# Mutations in a minibinder directed at a Flavobacteriales response regulator

The target was a response regulator from Flavobacteriales.

Target sequence: MKKILIIDDEVNLRETIAEMLIYVGYDVFLAQDGAEGLQKTKEIIPDIIICDVMMPNTDGYGFMEQHIISEYAHIPVLLLSAKVEQKDEEYGLSLGVKAYIRKPFTFKELVGKIELYLSTS

Starting binder sequence: QKKTLKDLAENFEEFKTLMRAIQATGDKEKLSKKFPDVDFSDDNIKKMREQYAIVLEPRLQSIFANQ

Computed backbone of the complex, before any changes:
Amino acid sequence: MKKILIIDDEVNLRETIAEMLIYVGYDVFLAQDGAEGLQKTKEIIPDIIICDVMMPNTDGYGFMEQHIISEYAHIPVLLLSAKVEQKDEEYGLSLGVKAYIRKPFTFKELVGKIELYLSTS
Amino acid sequence: QKKTLKDLAENFEEFKTLMRAIQATGDKEKLSKKFPDVDFSDDNIKKMREQYAIVLEPRLQSIFANQ
Repeated sequence: MKKILIIDDEVNLRETIAEMLIYVGYDVFLAQDGAEGLQKTKEIIPDIIICDVMMPNTDGYGFMEQHIISEYAHIPVLLLSAKVEQKDEEYGLSLGVKAYIRKPFTFKELVGKIELYLSTS
Repeated sequence: QKKTLKDLAENFEEFKTLMRAIQATGDKEKLSKKFPDVDFSDDNIKKMREQYAIVLEPRLQSIFANQ
């Protein structure tokens, strides 16, 4: 069973995504900000990470900055974002982000991206 | 007096709690003790899973609409 870590500070969104991914058969783990996300990555060693960009404390880019220099850098990360300016997208890609998933998204779009990047590892 | 799928769909927090409990254990005796008003036959568990998937997509879109 593939392990997914969801890093998102918004409780309702984090829970709804988790329930959707559990339904399709993933083992799902949660974190509320980038700092917890880094700790959970180490504890769980997930197969893929879904991380929101806009979070208090450590945001999605702060998470990626530390993730890419860690021993877990090989774990693919997808960023969830409402808006992405070209310079921010270029920066995220330079840190190794696999894709941006723009809000609003459907369940099918989310699962499709997850399956795409699980198959490239 | 068992809850219907309509009853479950009307209260997401109770439905979520129930679905998480089903995922955590296959022991129907423990489930029936914790949720005495729910039918844990295999057929009804399948129907509950299908109904839960039906409620999740509109819930996701509602979250985005309220941003």

All structures and effects on binding reported here were computed, and none was measured experimentally.

## K16A/I63V/F64Y

Judged against the starting design, K16A/I63V/F64Y was predicted to confer greatly diminished binding. Binder Lys16 had formed a salt bridge with target Glu15, while binder Ile63 and Phe64 had packed around target Leu13. The mutations removed a charge, shortened an aliphatic side chain and added a ring hydroxyl. No reliable complex was obtained, and their individual effects could not be separated.

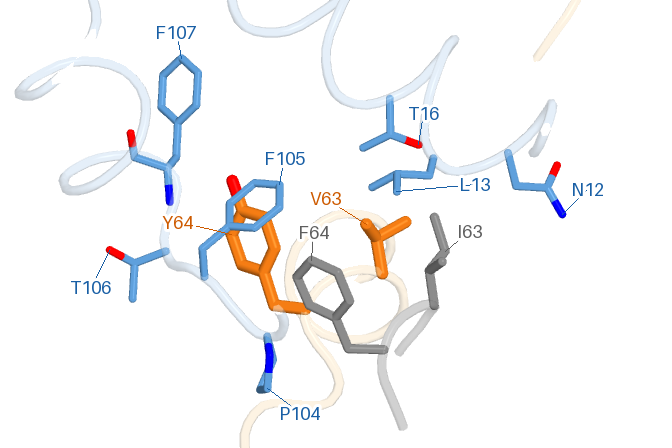
F64Y and I63V near target Asn12, Leu13, Pro104 and Phe105, with old side chains in gray, new ones in orange and target residues in blue. These views use one predicted model apiece and draw its polar contacts as dashes; a bond that most other predictions lack is treated as absent in the text.

## E29K/K30I/F64Y

The predicted affinity of the E29K/K30I/F64Y variant decreased sharply, and its placement was uncertain. Binder Glu29 and Lys30, in helix 3, had made no persistent target contact, whereas Phe64 had rested against target Leu13, Lys103, Pro104 and Phe105. Suspicion fell on F64Y, shared with the preceding variant, although neither variant isolated it.

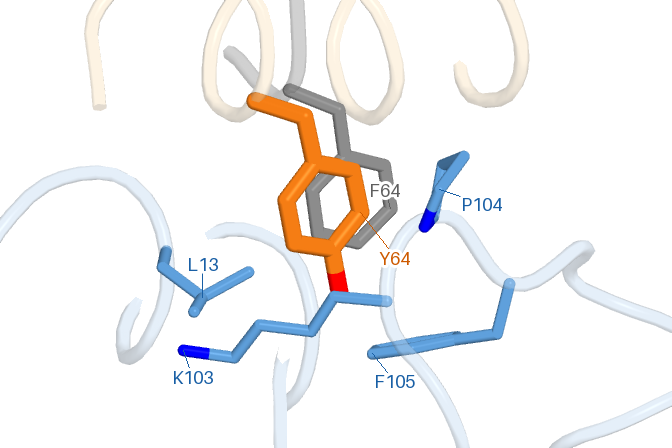
F64Y beside target Leu13, Lys103, Pro104 and Phe105.

## K16R

With K16R, modelled binding became worse. Arginine at this helix 2 position still packed against target Glu19 but lost the salt bridge to target Glu15, and binder Tyr52 ceased packing against that same Glu19. Conserving the charge was evidently not enough to conserve the ion pair.

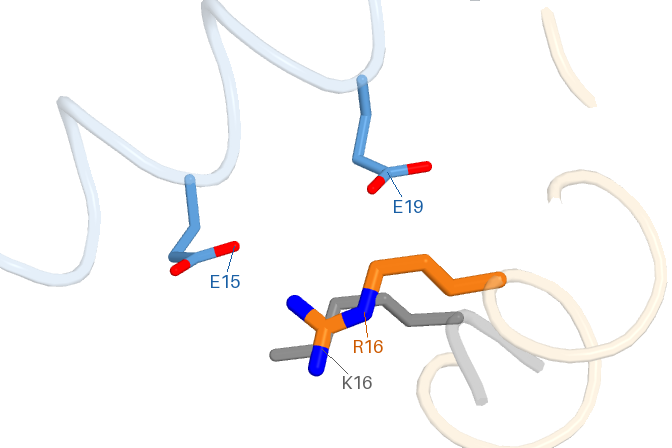
K16R beside target Glu15 and Glu19.

## K16R/T17D/Y52W

If tested, K16R/T17D/Y52W would be expected to come out ahead of the running best. Binder Arg16 now bridged to target Glu15, while binder Asp17 stayed off the interface. In helix 4, Trp52 gave up tyrosine's hydrogen bond to target Glu19 but retained the packing, and binder Leu60 gained contact with target Thr16. The broader indole ring may have helped, although its contribution was not isolated here. All three mutations were carried forward.

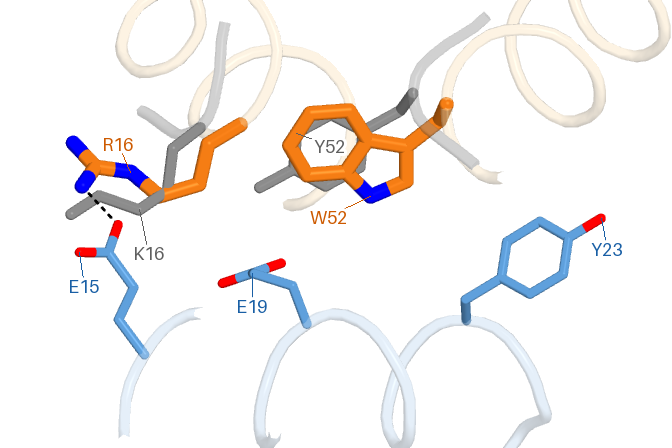
K16R and Y52W with target Glu15, Glu19 and Tyr23.

## F12Y/Q23L/F40I

The F12Y/Q23L/F40I mutant was predicted to bind more avidly than the running best. Binder Leu23 packed against target Ile22 as glutamine had, plausibly offering a better hydrophobic match. Binder Tyr12, also in helix 2, only grazed target Thr16 and Glu19, and Ile40, in a binder loop, made no lasting contact. The hydrogen bond between binder Arg49 and target Tyr23 switched from the target's backbone to the binder's. No single mutation could be credited, and the whole set was retained.

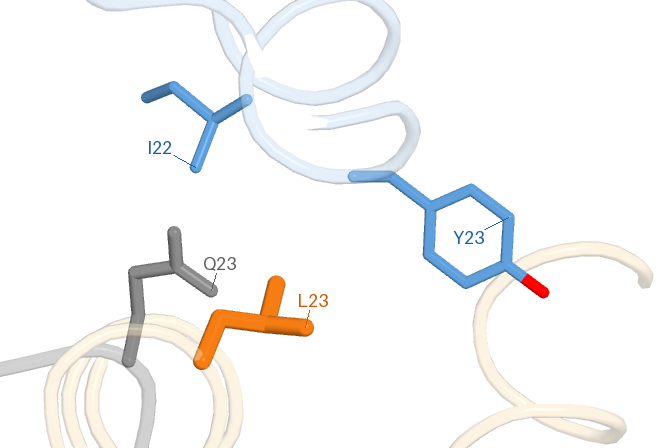
Q23L beside target Ile22 and Tyr23.

## W52Y

Under the W52Y reversion, interaction with the target was predicted to be strongly disfavoured. In the running best, binder Trp52 lay against both target Glu19 and Tyr23. Tyrosine recovered its hydrogen bond to Glu19 but lost this packing, and binder Arg59 lost its hydrogen bond to target Thr16. Broad aromatic coverage thus appeared more valuable here than the hydroxyl's polar contact.

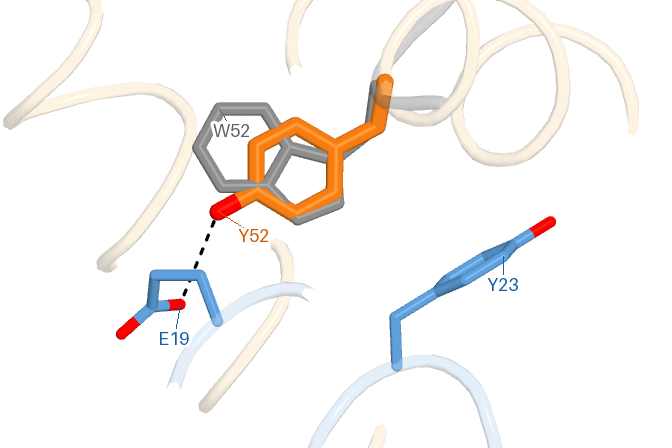
W52Y beside target Glu19 and Tyr23.

## Y12T/L56N/L60I

Relative to the running best, Y12T/L56N/L60I conferred much weaker computed binding, with no dependable bound arrangement. Binder Tyr12 had been peripheral, but Leu56 and Leu60 in helix 4 had both covered target Met20. A polar amide and a β-branched side chain may each have fitted poorly over this hydrophobic surface.

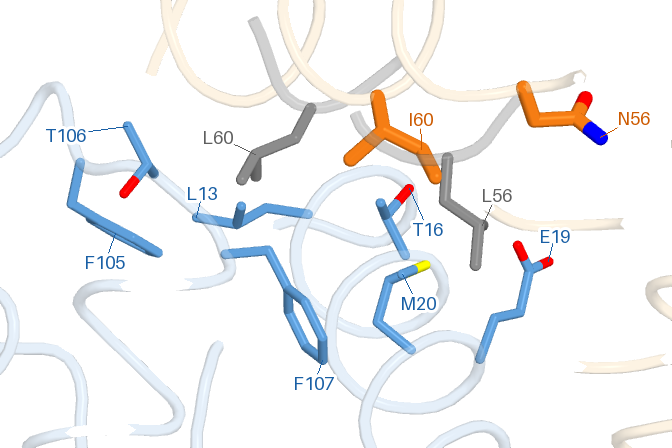
L60I and L56N near target Glu19, Met20, Phe105 and Thr106.

## R16W/R49F/R59S

The modelled affinity of R16W/R49F/R59S fell steeply. Binder Arg16 had paired with target Glu15, the backbone of binder Arg49 had bonded to target Tyr23, and binder Arg59 had hydrogen-bonded to target Thr16. Removing these long, cationic side chains may have reduced complementarity to an acidic target helix, but the complex was too uncertain to show new contacts.

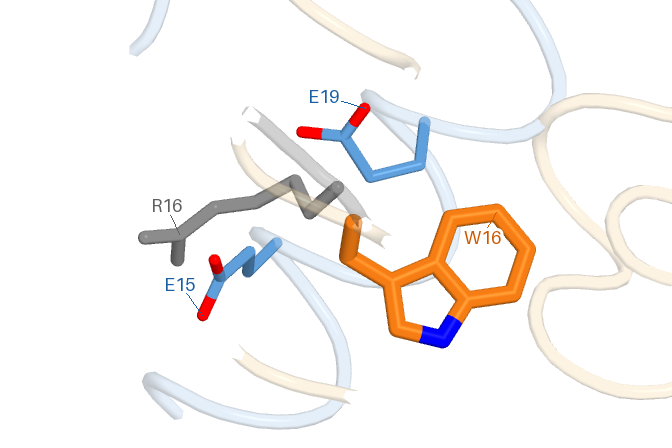
R16W, superimposed on the earlier design's pose, beside target Glu15 and Glu19.

## R49T/I63V/F64V

In the case of R49T/I63V/F64V, predicted binding became far worse. Binder Val63 preserved isoleucine's contacts, and Thr49 exchanged a hydrogen bond to target Tyr23 for packing. Binder Val64 still touched target Pro104 and Phe105 but no longer reached Leu13 or Lys103, suggesting an underfilled site. Binder Glu57 also disengaged from target Thr106 and Phe107, and new contacts from binder Leu60 and Gln67 apparently did not compensate.

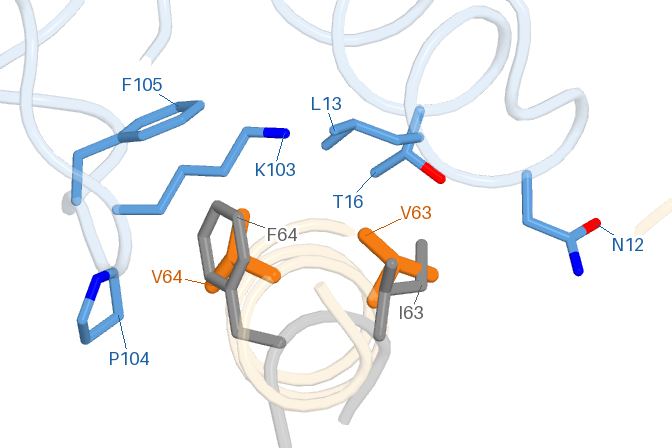
F64V and I63V near target Asn12, Leu13, Lys103, Pro104 and Phe105.

## P58E

Were P58E tested, it would be expected to finish far ahead of the running best. Neither residue at binder position 58 engaged the target steadily. Binder Leu56 gained packing against target Phe107, while binder Ile63 lost contact with target Thr16, shifts that hardly explained so large an effect. Because proline lacks a backbone amide hydrogen and distorts helices, its replacement may have regularised helix 4. P58E was carried forward.

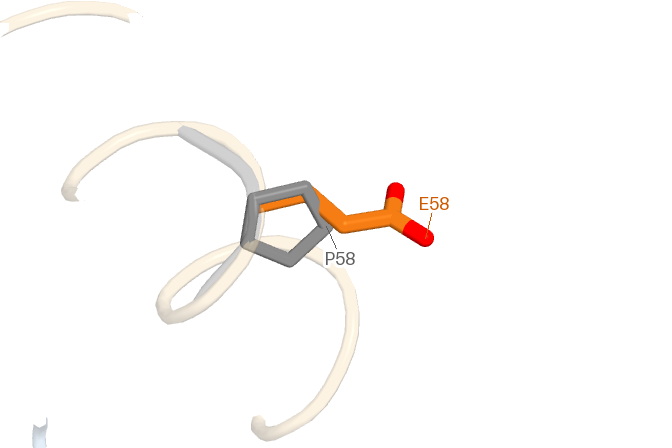
P58E, with no target residue near enough to be drawn.

## R49V/W52H/Q61L

The R49V/W52H/Q61L mutant was expected to bind much less avidly than the running best. Binder Val49 merely brushed target Tyr23, and the smaller binder His52 kept contact with that tyrosine but not with target Glu19. Binder Leu61 could not reproduce glutamine's hydrogen bond to the backbone of target Phe105. Any of these losses could have contributed, despite a new hydrogen bond between binder Arg59 and target Asn12.

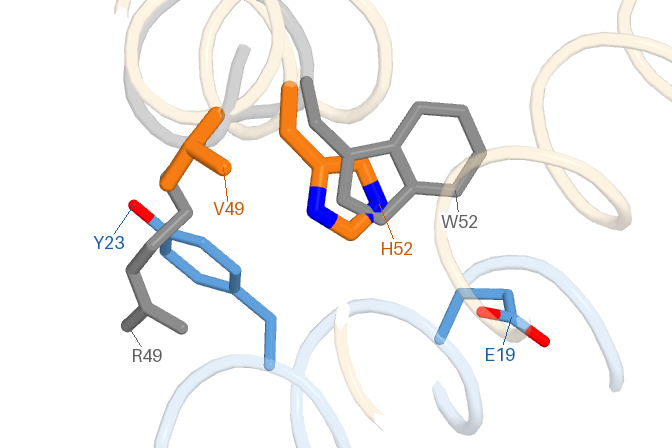
W52H and R49V beside target Glu19 and Tyr23.

## F64Y

With F64Y alone, the modelled interaction was disfavoured. Binder Tyr64 remained against target Lys103, Pro104 and Phe105 but lost phenylalanine's contact with Leu13. Accommodating the hydroxyl may have drawn the ring away from this nonpolar partner, consistent with the earlier variants containing F64Y.

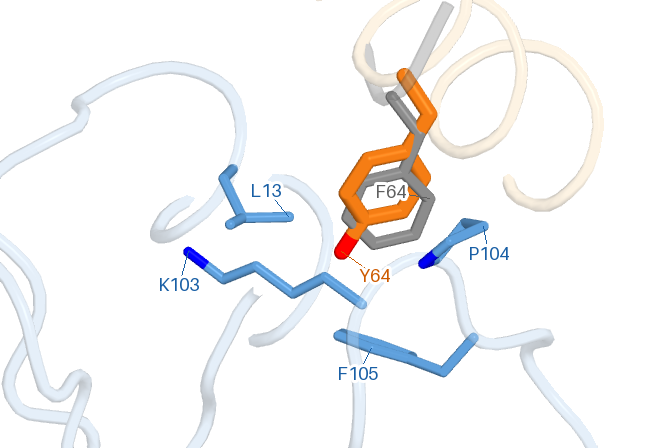
F64Y among target Leu13, Lys103, Pro104 and Phe105.

## R49I/E50K/L60F

Compared with the running best, R49I/E50K/L60F was predicted to confer diminished binding. Binder Ile49 added packing against target Tyr23, while Lys50 lost glutamate's faint contact there. Binder Phe60 kept leucine's partners and also reached target Thr16 and Phe107. However, binder Leu56 and Glu57 both lost their hold on target Phe107, so the larger ring may have gained contacts at its neighbours' expense.

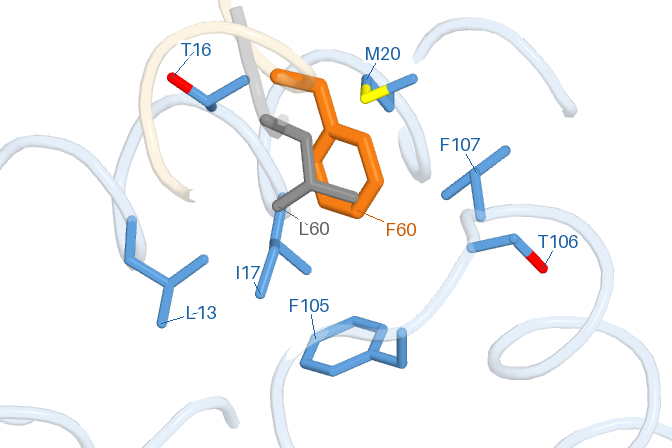
L60F near target Thr16, Met20, Phe105, Thr106 and Phe107.

## K30I

The computed affinity of the K30I variant was essentially maintained. Neither lysine nor isoleucine at this position in binder helix 3 made sustained contact with the target, which probably explained the tolerance. The mutation was not retained.

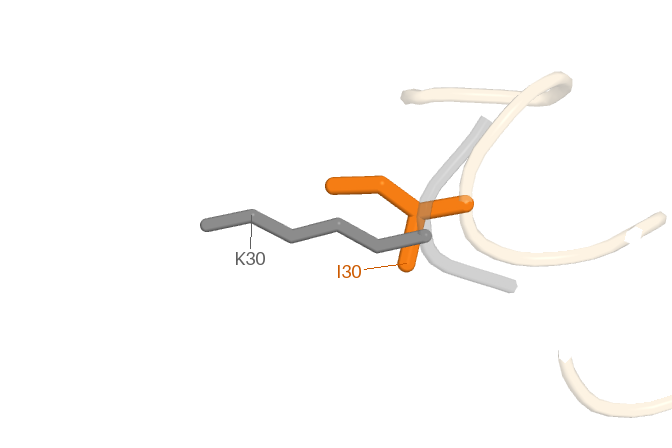
K30I, with no target residue close enough to appear.

## Y12F/E58Q/F64Y

As for Y12F/E58Q/F64Y, predicted binding worsened. In the running best, binder Tyr12 hydrogen-bonded to target Glu15 and packed against it; phenylalanine, lacking the hydroxyl, kept only the packing. Binder Gln58 remained outside the interface, and Tyr64 again lost target Leu13. Since F64Y had been unfavourable alone, the cost of the missing hydrogen bond remained unclear.

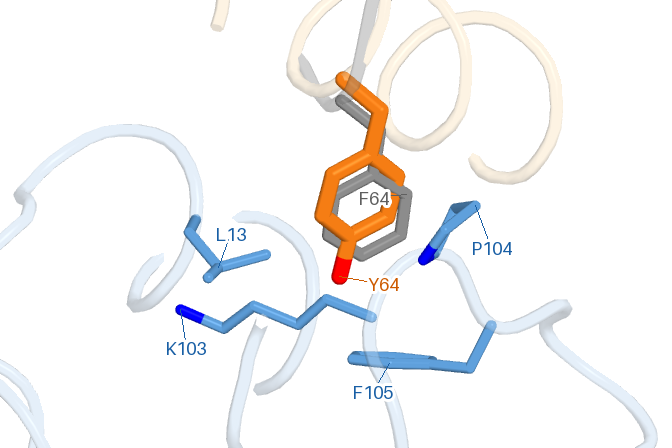
F64Y shown with target Leu13, Lys103, Pro104 and Phe105.

## Y12N/L23F/L60P

In a test, Y12N/L23F/L60P would be expected to fall far behind the running best. Binder Tyr12 and Leu23 had contacted target Glu15 and Ile22, respectively, and binder Leu60 had covered target Met20, Phe105 and Thr106. Proline plausibly both removed packing and disrupted helix 4, although the variant could not be positioned reliably and the other mutations may have contributed.

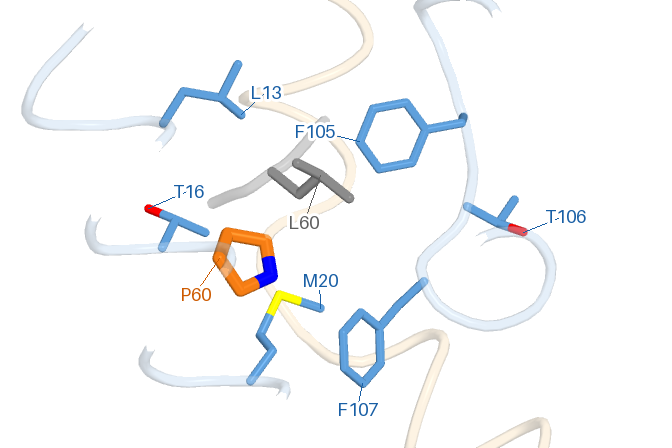
L60P near target Met20, Phe105 and Thr106.

## W52L/E57Q/Q61V

The W52L/E57Q/Q61V mutant was predicted to bind far less avidly than the running best. Binder Gln57 preserved glutamate's contacts with target Thr106 and the Phe107 backbone. In contrast, binder Leu52 lost target Glu19 and Tyr23, and binder Val61 lost the hydrogen bond to the target Phe105 backbone, making these the likelier causes. Binder Arg59 also lost its hydrogen bond to target Thr16.

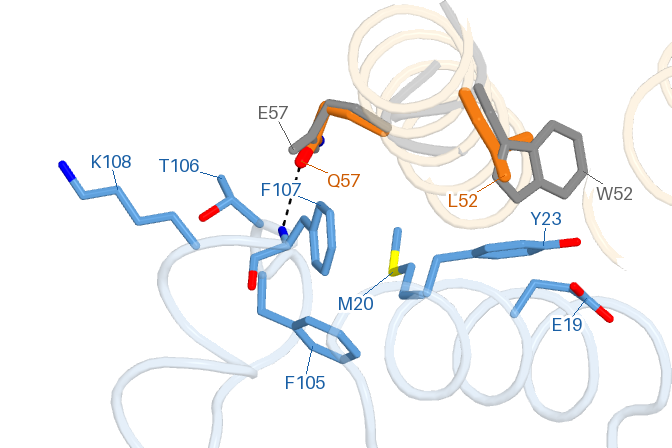
E57Q and W52L near target Glu19, Tyr23, Thr106 and Phe107.

## The final design and the target's preferences

The best design overall combined K16R/T17D/Y52W, F12Y/Q23L/F40I and P58E. Its interface was modelled with confidence, and its predicted binding was far better than that of the starting design.

Final binder sequence: QKKTLKDLAENYEEFRDLMRAILATGDKEKLSKKFPDVDISDDNIKKMREQWAIVLEERLQSIFANQ

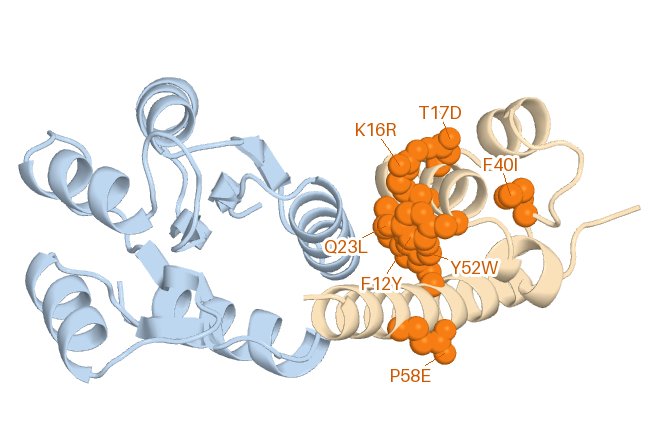
The final complex, with the target in pale blue, the binder in pale orange and side chains differing from the start as orange spheres.

The predictions favoured an interface carried mainly by binder helix 4, with the clearest side-chain preferences at its aromatic positions. Binder position 52 was best served by tryptophan, spanning target Glu19 and Tyr23, and position 64 by phenylalanine, between target Leu13 and the Lys103–Phe105 loop. Evidence from combined mutations also supported keeping binder Leu56 and Leu60 over target Met20, and hydrogen-bonding side chains at binder positions 59 and 61 for target Thr16 and the Phe105 backbone. At binder position 57, either glutamate or glutamine reached the target Phe107 backbone.

From helix 2, the favoured design presented Tyr12, Arg16 and Arg20 to the target's acidic Glu15 and Glu19, and the nonpolar Leu23 to target Ile22, although none of these was shown to help in isolation.

The predictions argued against proline within helix 4, even away from the interface, and against tyrosine at binder position 52 or 64. Less directly, they discouraged smaller residues at those aromatic sites, a polar residue at position 56, reshaping Leu60 and making position 61 aliphatic.